A binder for this site has to cover exposed hydrophobic side chains while also accommodating the charged ones around them. The target is an MPN domain-containing protein from Acidobacteriota, possibly a single domain of a longer chain. Its largely helical binding surface sets leucines, a methionine and a phenylalanine among arginines, a lysine and several acidic residues. The binding outcomes and structures described here are all computational estimates, and none has been measured.

Target sequence: MKGGCLLRVKELAIIYRTRLDLPAFDAYQSLATPRQAASFLIPILGQEATEVFGIVCLSTKHHFIAWHEVSRGSLDTTVVHPRDVFKAALLVNAACILGTHNHPSGDPIPSPDDLELTRRLAAAGELMGIPLIDHLIIGDGRYYSFKEGGRL

Starting binder, a 66-residue minibinder: MTEEQREALAAMRIIPRRLVAAARRMVRRIENGEEISPDEFEDVLEIIHDALKELRRALEEIEEQQ

Structure prediction before any mutation:
Amino acid sequence: MKGGCLLRVKELAIIYRTRLDLPAFDAYQSLATPRQAASFLIPILGQEATEVFGIVCLSTKHHFIAWHEVSRGSLDTTVVHPRDVFKAALLVNAACILGTHNHPSGDPIPSPDDLELTRRLAAAGELMGIPLIDHLIIGDGRYYSFKEGGRL
Amino acid sequence: MTEEQREALAAMRIIPRRLVAAARRMVRRIENGEEISPDEFEDVLEIIHDALKELRRALEEIEEQQ
Repeated sequence: MKGGCLLRVKELAIIYRTRLDLPAFDAYQSLATPRQAASFLIPILGQEATEVFGIVCLSTKHHFIAWHEVSRGSLDTTVVHPRDVFKAALLVNAACILGTHNHPSGDPIPSPDDLELTRRLAAAGELMGIPLIDHLIIGDGRYYSFKEGGRL
Repeated sequence: MTEEQREALAAMRIIPRRLVAAARRMVRRIENGEEISPDEFEDVLEIIHDALKELRRALEEIEEQQ
């Protein structure tokens, strides 16, 4: 060894994987607005047959750092926990995050569970200084933005 | 300091600065007398704990290779 130890990355460590199955995007595009976020997220989530909740970790300029899938399968507030969301954000030095999930039904209107999850994540983000800047629900090529809806 | 120790410290340069900032932010809020609901406080403590646990695990793996 060149005089030292290598850091081993285990299966639970944050690793960047390139998603060649997804379209490329403009690295300099800000993802700060709901429309910008939706155009990025619809290709990722628009064809998922099950509910998937994830986050986009962003820089101070709202540029993409990483996509992280948090949960897959039927979603409710007991399945998605703030620690599973923000652990990834902290480890990649995210300045802020976008939350997102899809409704396989195609109806992007938030459920009561979605409202409570959003409140909880926003509160944790505010306390830690890593704000949840929006939460987008994707359905059938459409979206609902909590920011546009006045609920964030 | 050995070369192995120097390289382990260099790997720690990737330590997330926002993790440290988040912990300091919570301490300042408490020192300033801000009210934080018990549920919100517990959420943040669990978040910070899990992140530190991952970092400690990575450091232990470095030490095991020495």

The binder approached with two helices. On helix 1, R18 lay against the target loop at N93 and A94, while A22, R25, M26 and R29 covered the stretch from target E126 to G129. On helix 2, V44, I47 and A51 met hydrophobic target residues, including F86, L90 and M128, and several acidic side chains paired with target R83, R119 and R120. Each variant was compared with the parent, meaning the best design up to that point.

Binding was evaluated for I62->N, which was predicted neither to help nor to hurt. Near the far end of binder helix 2, neither isoleucine nor asparagine kept in contact with the target, which probably explains the indifference. Binder R18 lost a hydrogen bond to the target N93 backbone at no apparent cost. The starting design remained the parent.

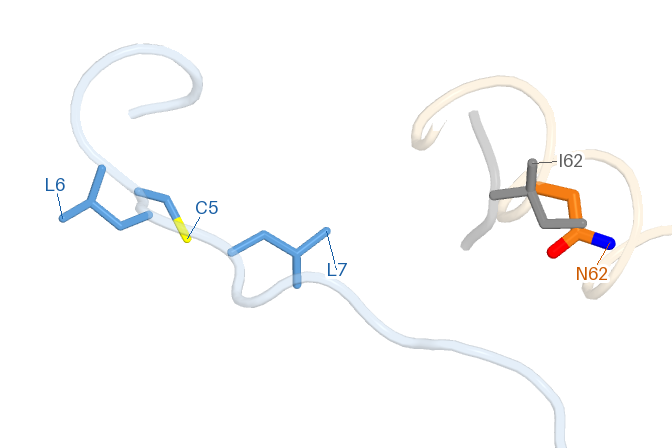
I62->N near target C5, L6 and L7, with the old side chain in gray, the new one in orange and target residues in blue. Each close-up shows one of several predicted models, with close polar atoms joined by dashes; the text counts only contacts that most of the models share.

For predicted binding to the target, A51->T was highly beneficial. Both residues at this helix 2 position rested on target L90, but threonine is larger and branched, and the binder settled into a different pose. Binder I15 now met target L90 and L91, and binder R18 gained L90 while giving up its packing and backbone-mediated hydrogen bonds with N93. The gain plausibly came from this fuller coverage of the two leucines. This variant became the parent.

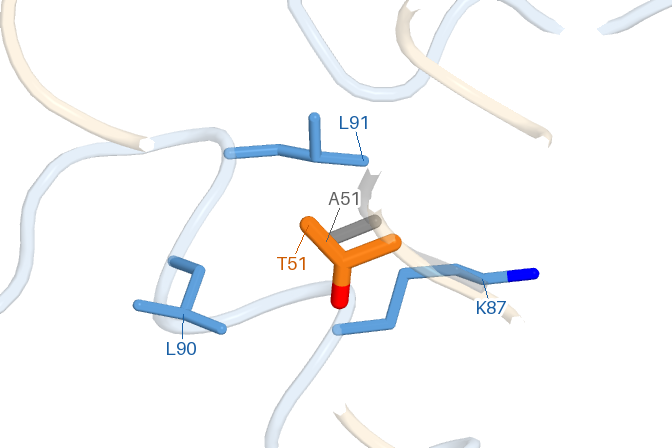
A51->T beside target K87, L90 and L91.

After A22->F with R25->K, modelled binding deteriorated sharply, and the binder could not be placed reliably. In the parent's helix 1, A22 sat against target M128, and R25 hydrogen-bonded to the backbone of L127 and M128. Phenylalanine may have been too large for the space, and lysine offers fewer hydrogen-bonding geometries than arginine. Either could have been responsible, and neither was kept.

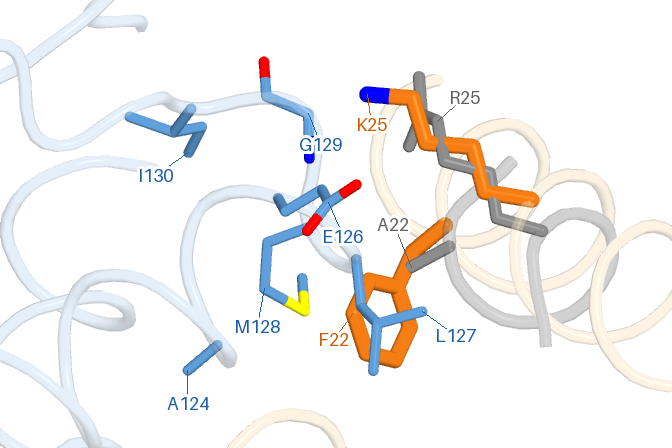
A22->F and R25->K laid onto the parent's pose, near target E126, L127, M128 and G129.

Variant R18->E was predicted to be strongly affinity-lowering. The helix 1 arginine had done two jobs, lying against target L90 and I130 while hydrogen-bonding to N93 and the A94 backbone. Glutamate retained only the L90 contact, and the salt bridge from binder D50 to target R83 also disappeared. A shorter side chain that cannot donate hydrogen bonds seemed poorly suited to this loop, and R18 stayed.

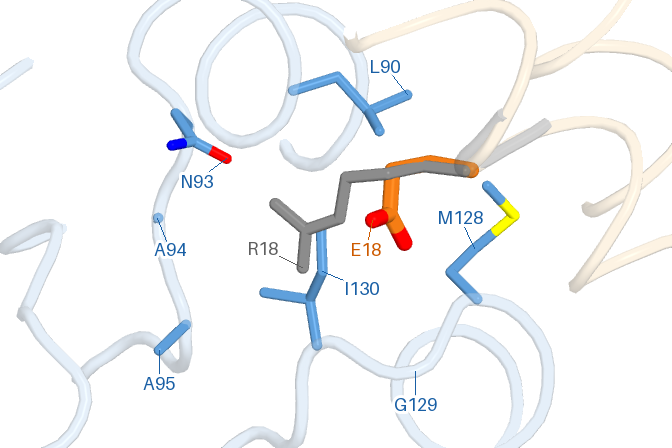
R18->E among target L90, N93, A94 and I130.

Computed binding with R29->T worsened greatly, leaving no dependable model of the complex. Late in helix 1, R29 had formed a salt bridge with target E126 and leaned on L127. Threonine has neither the charge nor the reach to do the same, a likely reason for the loss. The parent was retained.

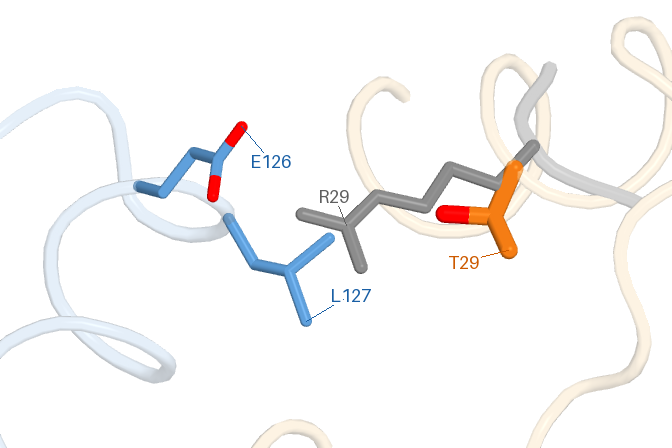
R29->T laid onto the parent's pose, beside target E126 and L127.

On this prediction, L19->F would make binding much weaker. The helix 1 leucine had only grazed target L90 and M128. Phenylalanine made firmer contact with L90, but the pose moved: binder I15 left L90 and L91, P16 took its place, and I14 traded target N93 for L12. The larger ring may have pushed the binder out of a better arrangement, so it was not carried forward.

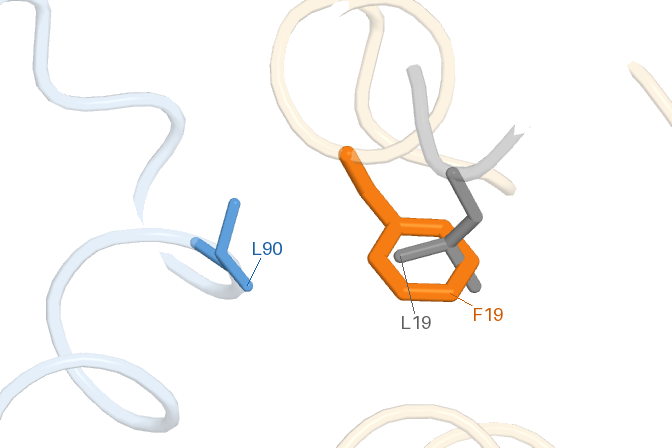
L19->F beside target L90, with the parent laid onto the variant's pose.

Binding was evaluated for R29->L, which hurt it badly in the prediction and gave no trustworthy placement. Leucine could in principle have replaced arginine's hydrophobic contact with target L127, but it could not pair with E126. Together with the threonine result, this suggested that the position needed a long, positively charged side chain. R29 stayed.

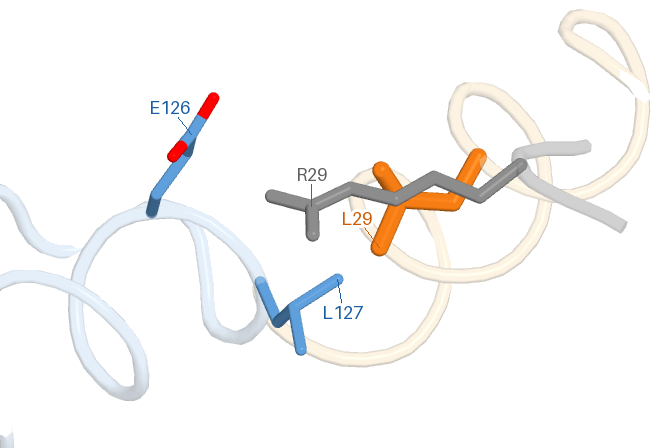
R29->L laid onto the parent's pose, near target E126 and L127.

For modelled binding, R57->M was inconsequential. This helix 2 arginine had no persistent target partner in the parent, and methionine merely brushed target L12, while binder I14 lost contact with N93. These peripheral changes apparently mattered little, and the parent stood.

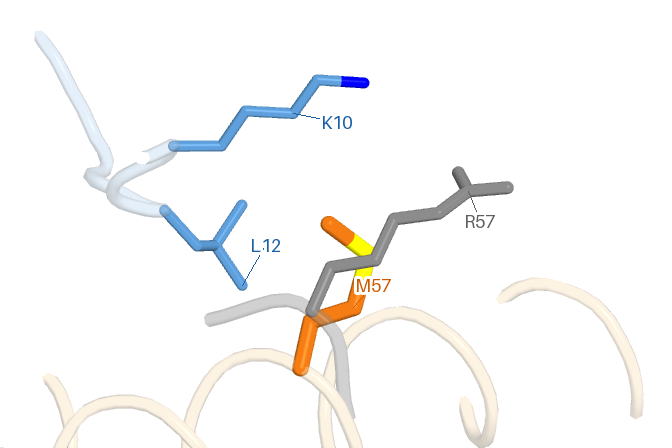
R57->M near target K10 and L12.

After D39->N with E46->D, both in helix 2, predicted binding remained comparable. D39 had been in a mixed environment, paired with target R119 but close to the like-charged E116, and asparagine gave up both the attraction and the repulsion. E46 had hydrogen-bonded to target H81 and formed a salt bridge with R83, whereas the shorter aspartate simply rested against R83. The pair was not adopted.

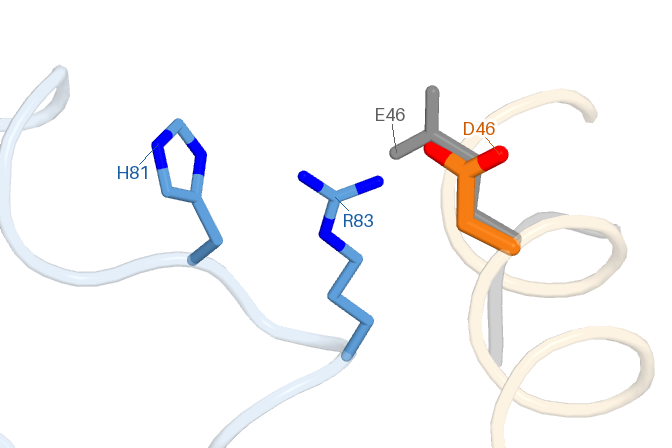
E46->D beside target H81 and R83.

Variant E46->D, on its own, was predicted to be affinity-preserving. Aspartate again lost the H81 contacts and the R83 salt bridge while staying against R83. Those polar interactions therefore seemed dispensable, and the previous result implied that D39->N had also done little. The parent kept its glutamate.

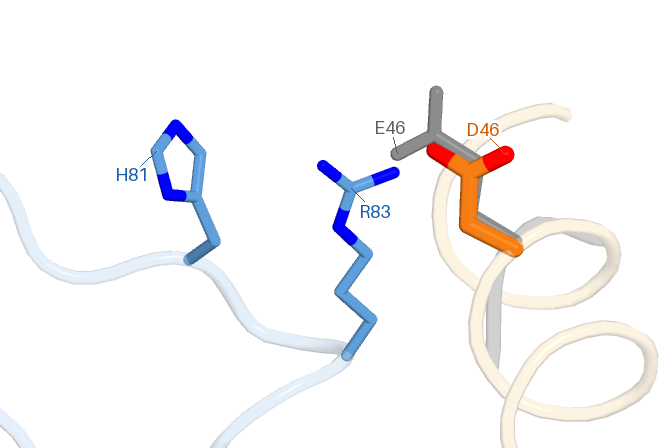
E46->D with target H81 and R83.

Computed binding with D39->Q and E40->T improved. At the start of helix 2, glutamine replaced the salt bridge to target R119 with a hydrogen bond, reached R120, and removed the negative charge near E116. Threonine kept the contact that glutamate had made with target A123. Elsewhere, binder I36 gained target L127, and binder D50 paired with K87. Neutral polar residues may have suited this mixed edge better, although charge removal by asparagine had not sufficed and neither mutation was tested alone. Both entered the new parent.

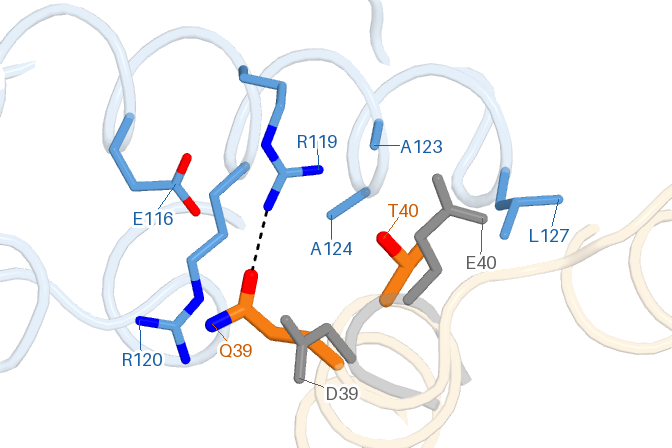
D39->Q and E40->T near target E116, R119, R120 and A123.

On this prediction, R18->M with R29->Q would make binding far weaker, and no credible pose emerged. Methionine could imitate the hydrocarbon stem of R18 but not its hydrogen bonds to target N93 and A94. Glutamine at 29 was polar but could not form the salt bridge to E126. The blame could not be divided, though both positions had already proved sensitive. Both arginines stayed.

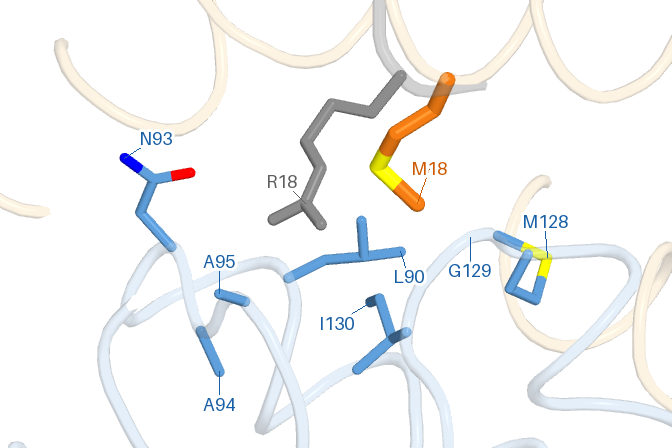
R18->M laid onto the parent's pose, among target L90, N93, A94 and I130.

Binding was evaluated for T40->F with E46->W, which together were predicted to hurt it severely. The binder's placement became uncertain. In the parent, T40 lay against target A123 and E46 paired with R83. Since aspartate had lost that salt bridge harmlessly, crowding by one or both aromatic rings along helix 2 seemed the likelier explanation. Neither was retained.

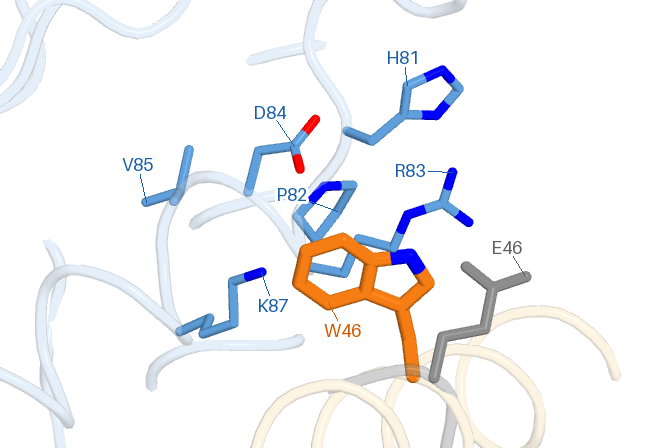
E46->W laid onto the parent's pose, near target H81, P82, R83 and D84.

For predicted binding, I36->Q with D43->N was very harmful, and the model no longer settled on a convincing complex. I36, in the loop between the binder's helices, had covered target L127. D43, in helix 2, had rested on P82 and formed a salt bridge with R120. The variant thus replaced a hydrophobic group with a polar one and neutralized a paired charge, and either might have caused the loss. The parent was unchanged.

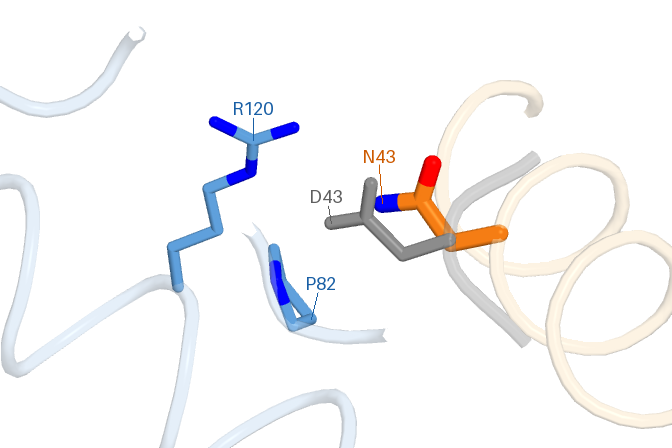
D43->N laid onto the parent's pose, beside target P82 and R120.

After R18->K with A22->L, modelled binding deteriorated markedly. Lysine preserved the positive charge, the contact with target L90 and the hydrogen bond to N93, but lost I130 and the A94 backbone. Leucine at 22 added target L127 to the existing M128 contact, and binder V44 also reached M128. The added packing did not rescue the variant, perhaps because lysine was an incomplete substitute or because leucine crowded helix 1. The pair was discarded.

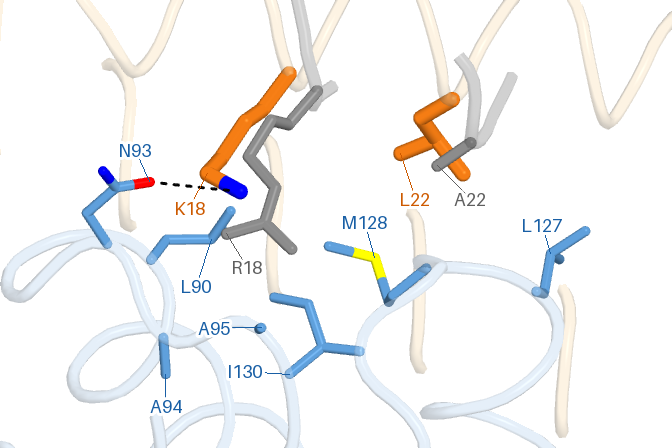
R18->K and A22->L near target L90, N93, A94, L127, M128 and I130.

Variant E46->D with E60->D was computed to be affinity-preserving. This time aspartate at 46 kept the salt bridge to target R83 and also touched H81, while binder D50 gained contact with R83. Position 60, farther along helix 2, had no lasting target contact with either acid. Both shortenings appeared tolerable, but neither was carried forward.

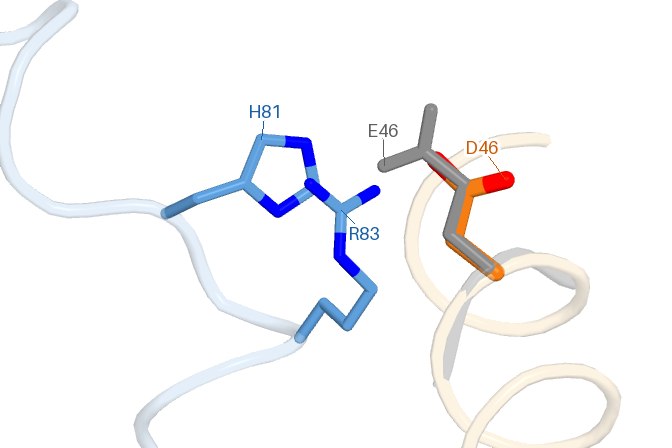
E46->D next to target H81 and R83.

Predicted binding with D50->I held. This helix 2 aspartate had paired with target K87 while sitting near the like-charged D84. Isoleucine lost the salt bridge, escaped the repulsion and lay against R83 and K87, whose long stems offer some hydrophobic surface. These effects may have roughly cancelled, and the parent kept D50.

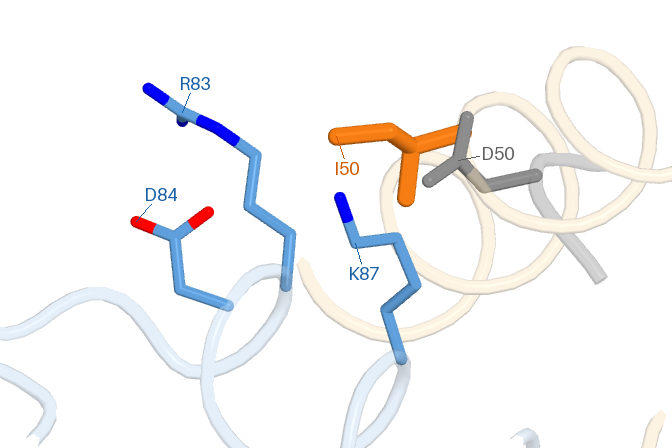
D50->I among target R83, D84 and K87.

On this prediction, L19->Y with D43->L would make binding substantially weaker. Tyrosine lost even the light contacts of L19 with target L90 and M128. Leucine at 43 stayed on P82 but lost R120 and its salt bridge. Binder V44 and I48 gained target M128, but I15 left L91, A22 left M128 and Q39 left R120. The result echoed the earlier losses with an aromatic at 19 and a neutral residue at 43, without separating them. Neither mutation was kept.

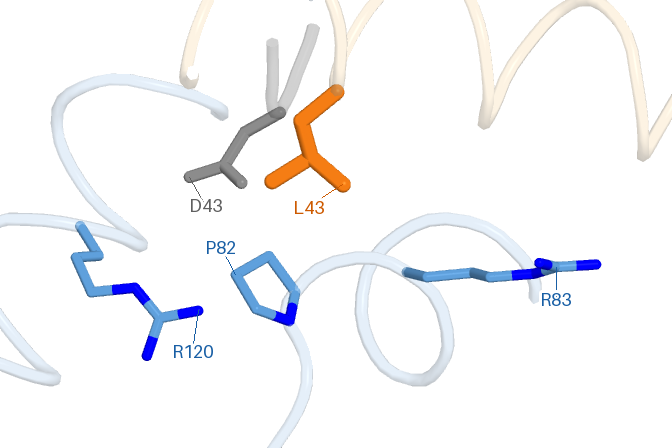
D43->L beside target P82, R83 and R120.

Binding was evaluated for R18->S, which was predicted to hurt it greatly. In a shifted pose, serine hydrogen-bonded to target N93 and the L90 backbone but did not reach I130 or A94. As with L19->F, binder P16 replaced I15 on target L90 and L91, and I14 met L12. New hydrogen bonds apparently could not make up for arginine's reach and the arrangement it supported. R18 stayed.

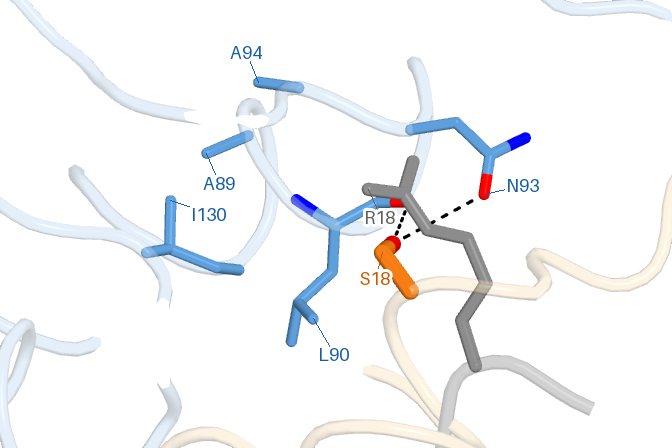
R18->S near target L90, N93, A94 and I130, with the parent laid onto the variant's pose.

The best design overall carried A51->T, D39->Q and E40->T. It was predicted to bind far better than the starting binder, and its interface was modelled with confidence.

Final sequence: MTEEQREALAAMRIIPRRLVAAARRMVRRIENGEEISPQTFEDVLEIIHDTLKELRRALEEIEEQQ

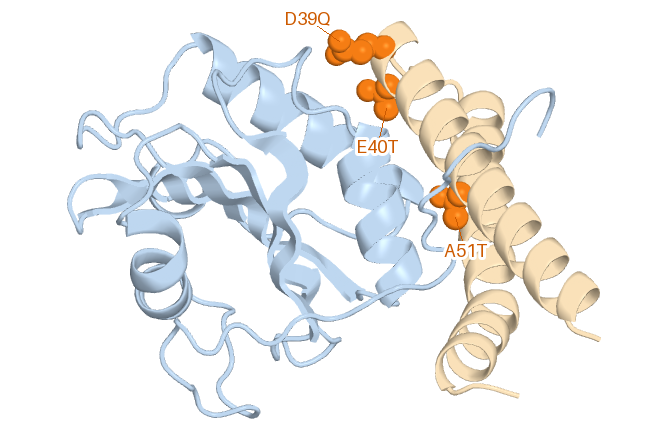
The final complex, with the target in pale blue, the binder in pale orange and side chains that differ from the start as orange spheres.

The predictions favored a binder that covered this target's hydrophobic residues with modestly sized side chains. Binder T51 and I15 covered target L90, with I15 also on L91. Binder I47 met P82, F86 and M128, A22 met M128, and M26, I36 and V44 gathered around L127. Of these, only threonine at 51 was isolated as a gain, and several were never varied.

Around that core, the predictions favored arginine at binder 18, spanning target L90, I130, N93 and A94, and at binder 29, pairing with E126. Aspartate at 43, opposite target R120, and arginine at 25, on the L127 backbone, looked worth keeping, though each was changed only alongside another residue. Near target R119 and A123, neutral Q39 and T40 were preferred as a pair. Binder positions 46, 50, 57, 60 and 62 tolerated the single or conservative substitutions tried. What the predictions disfavored was replacing R18 or R29, placing an aromatic ring at 19 and, on the weaker evidence of paired mutations, adding bulk at 22, 40 or 46 or polarity at 36.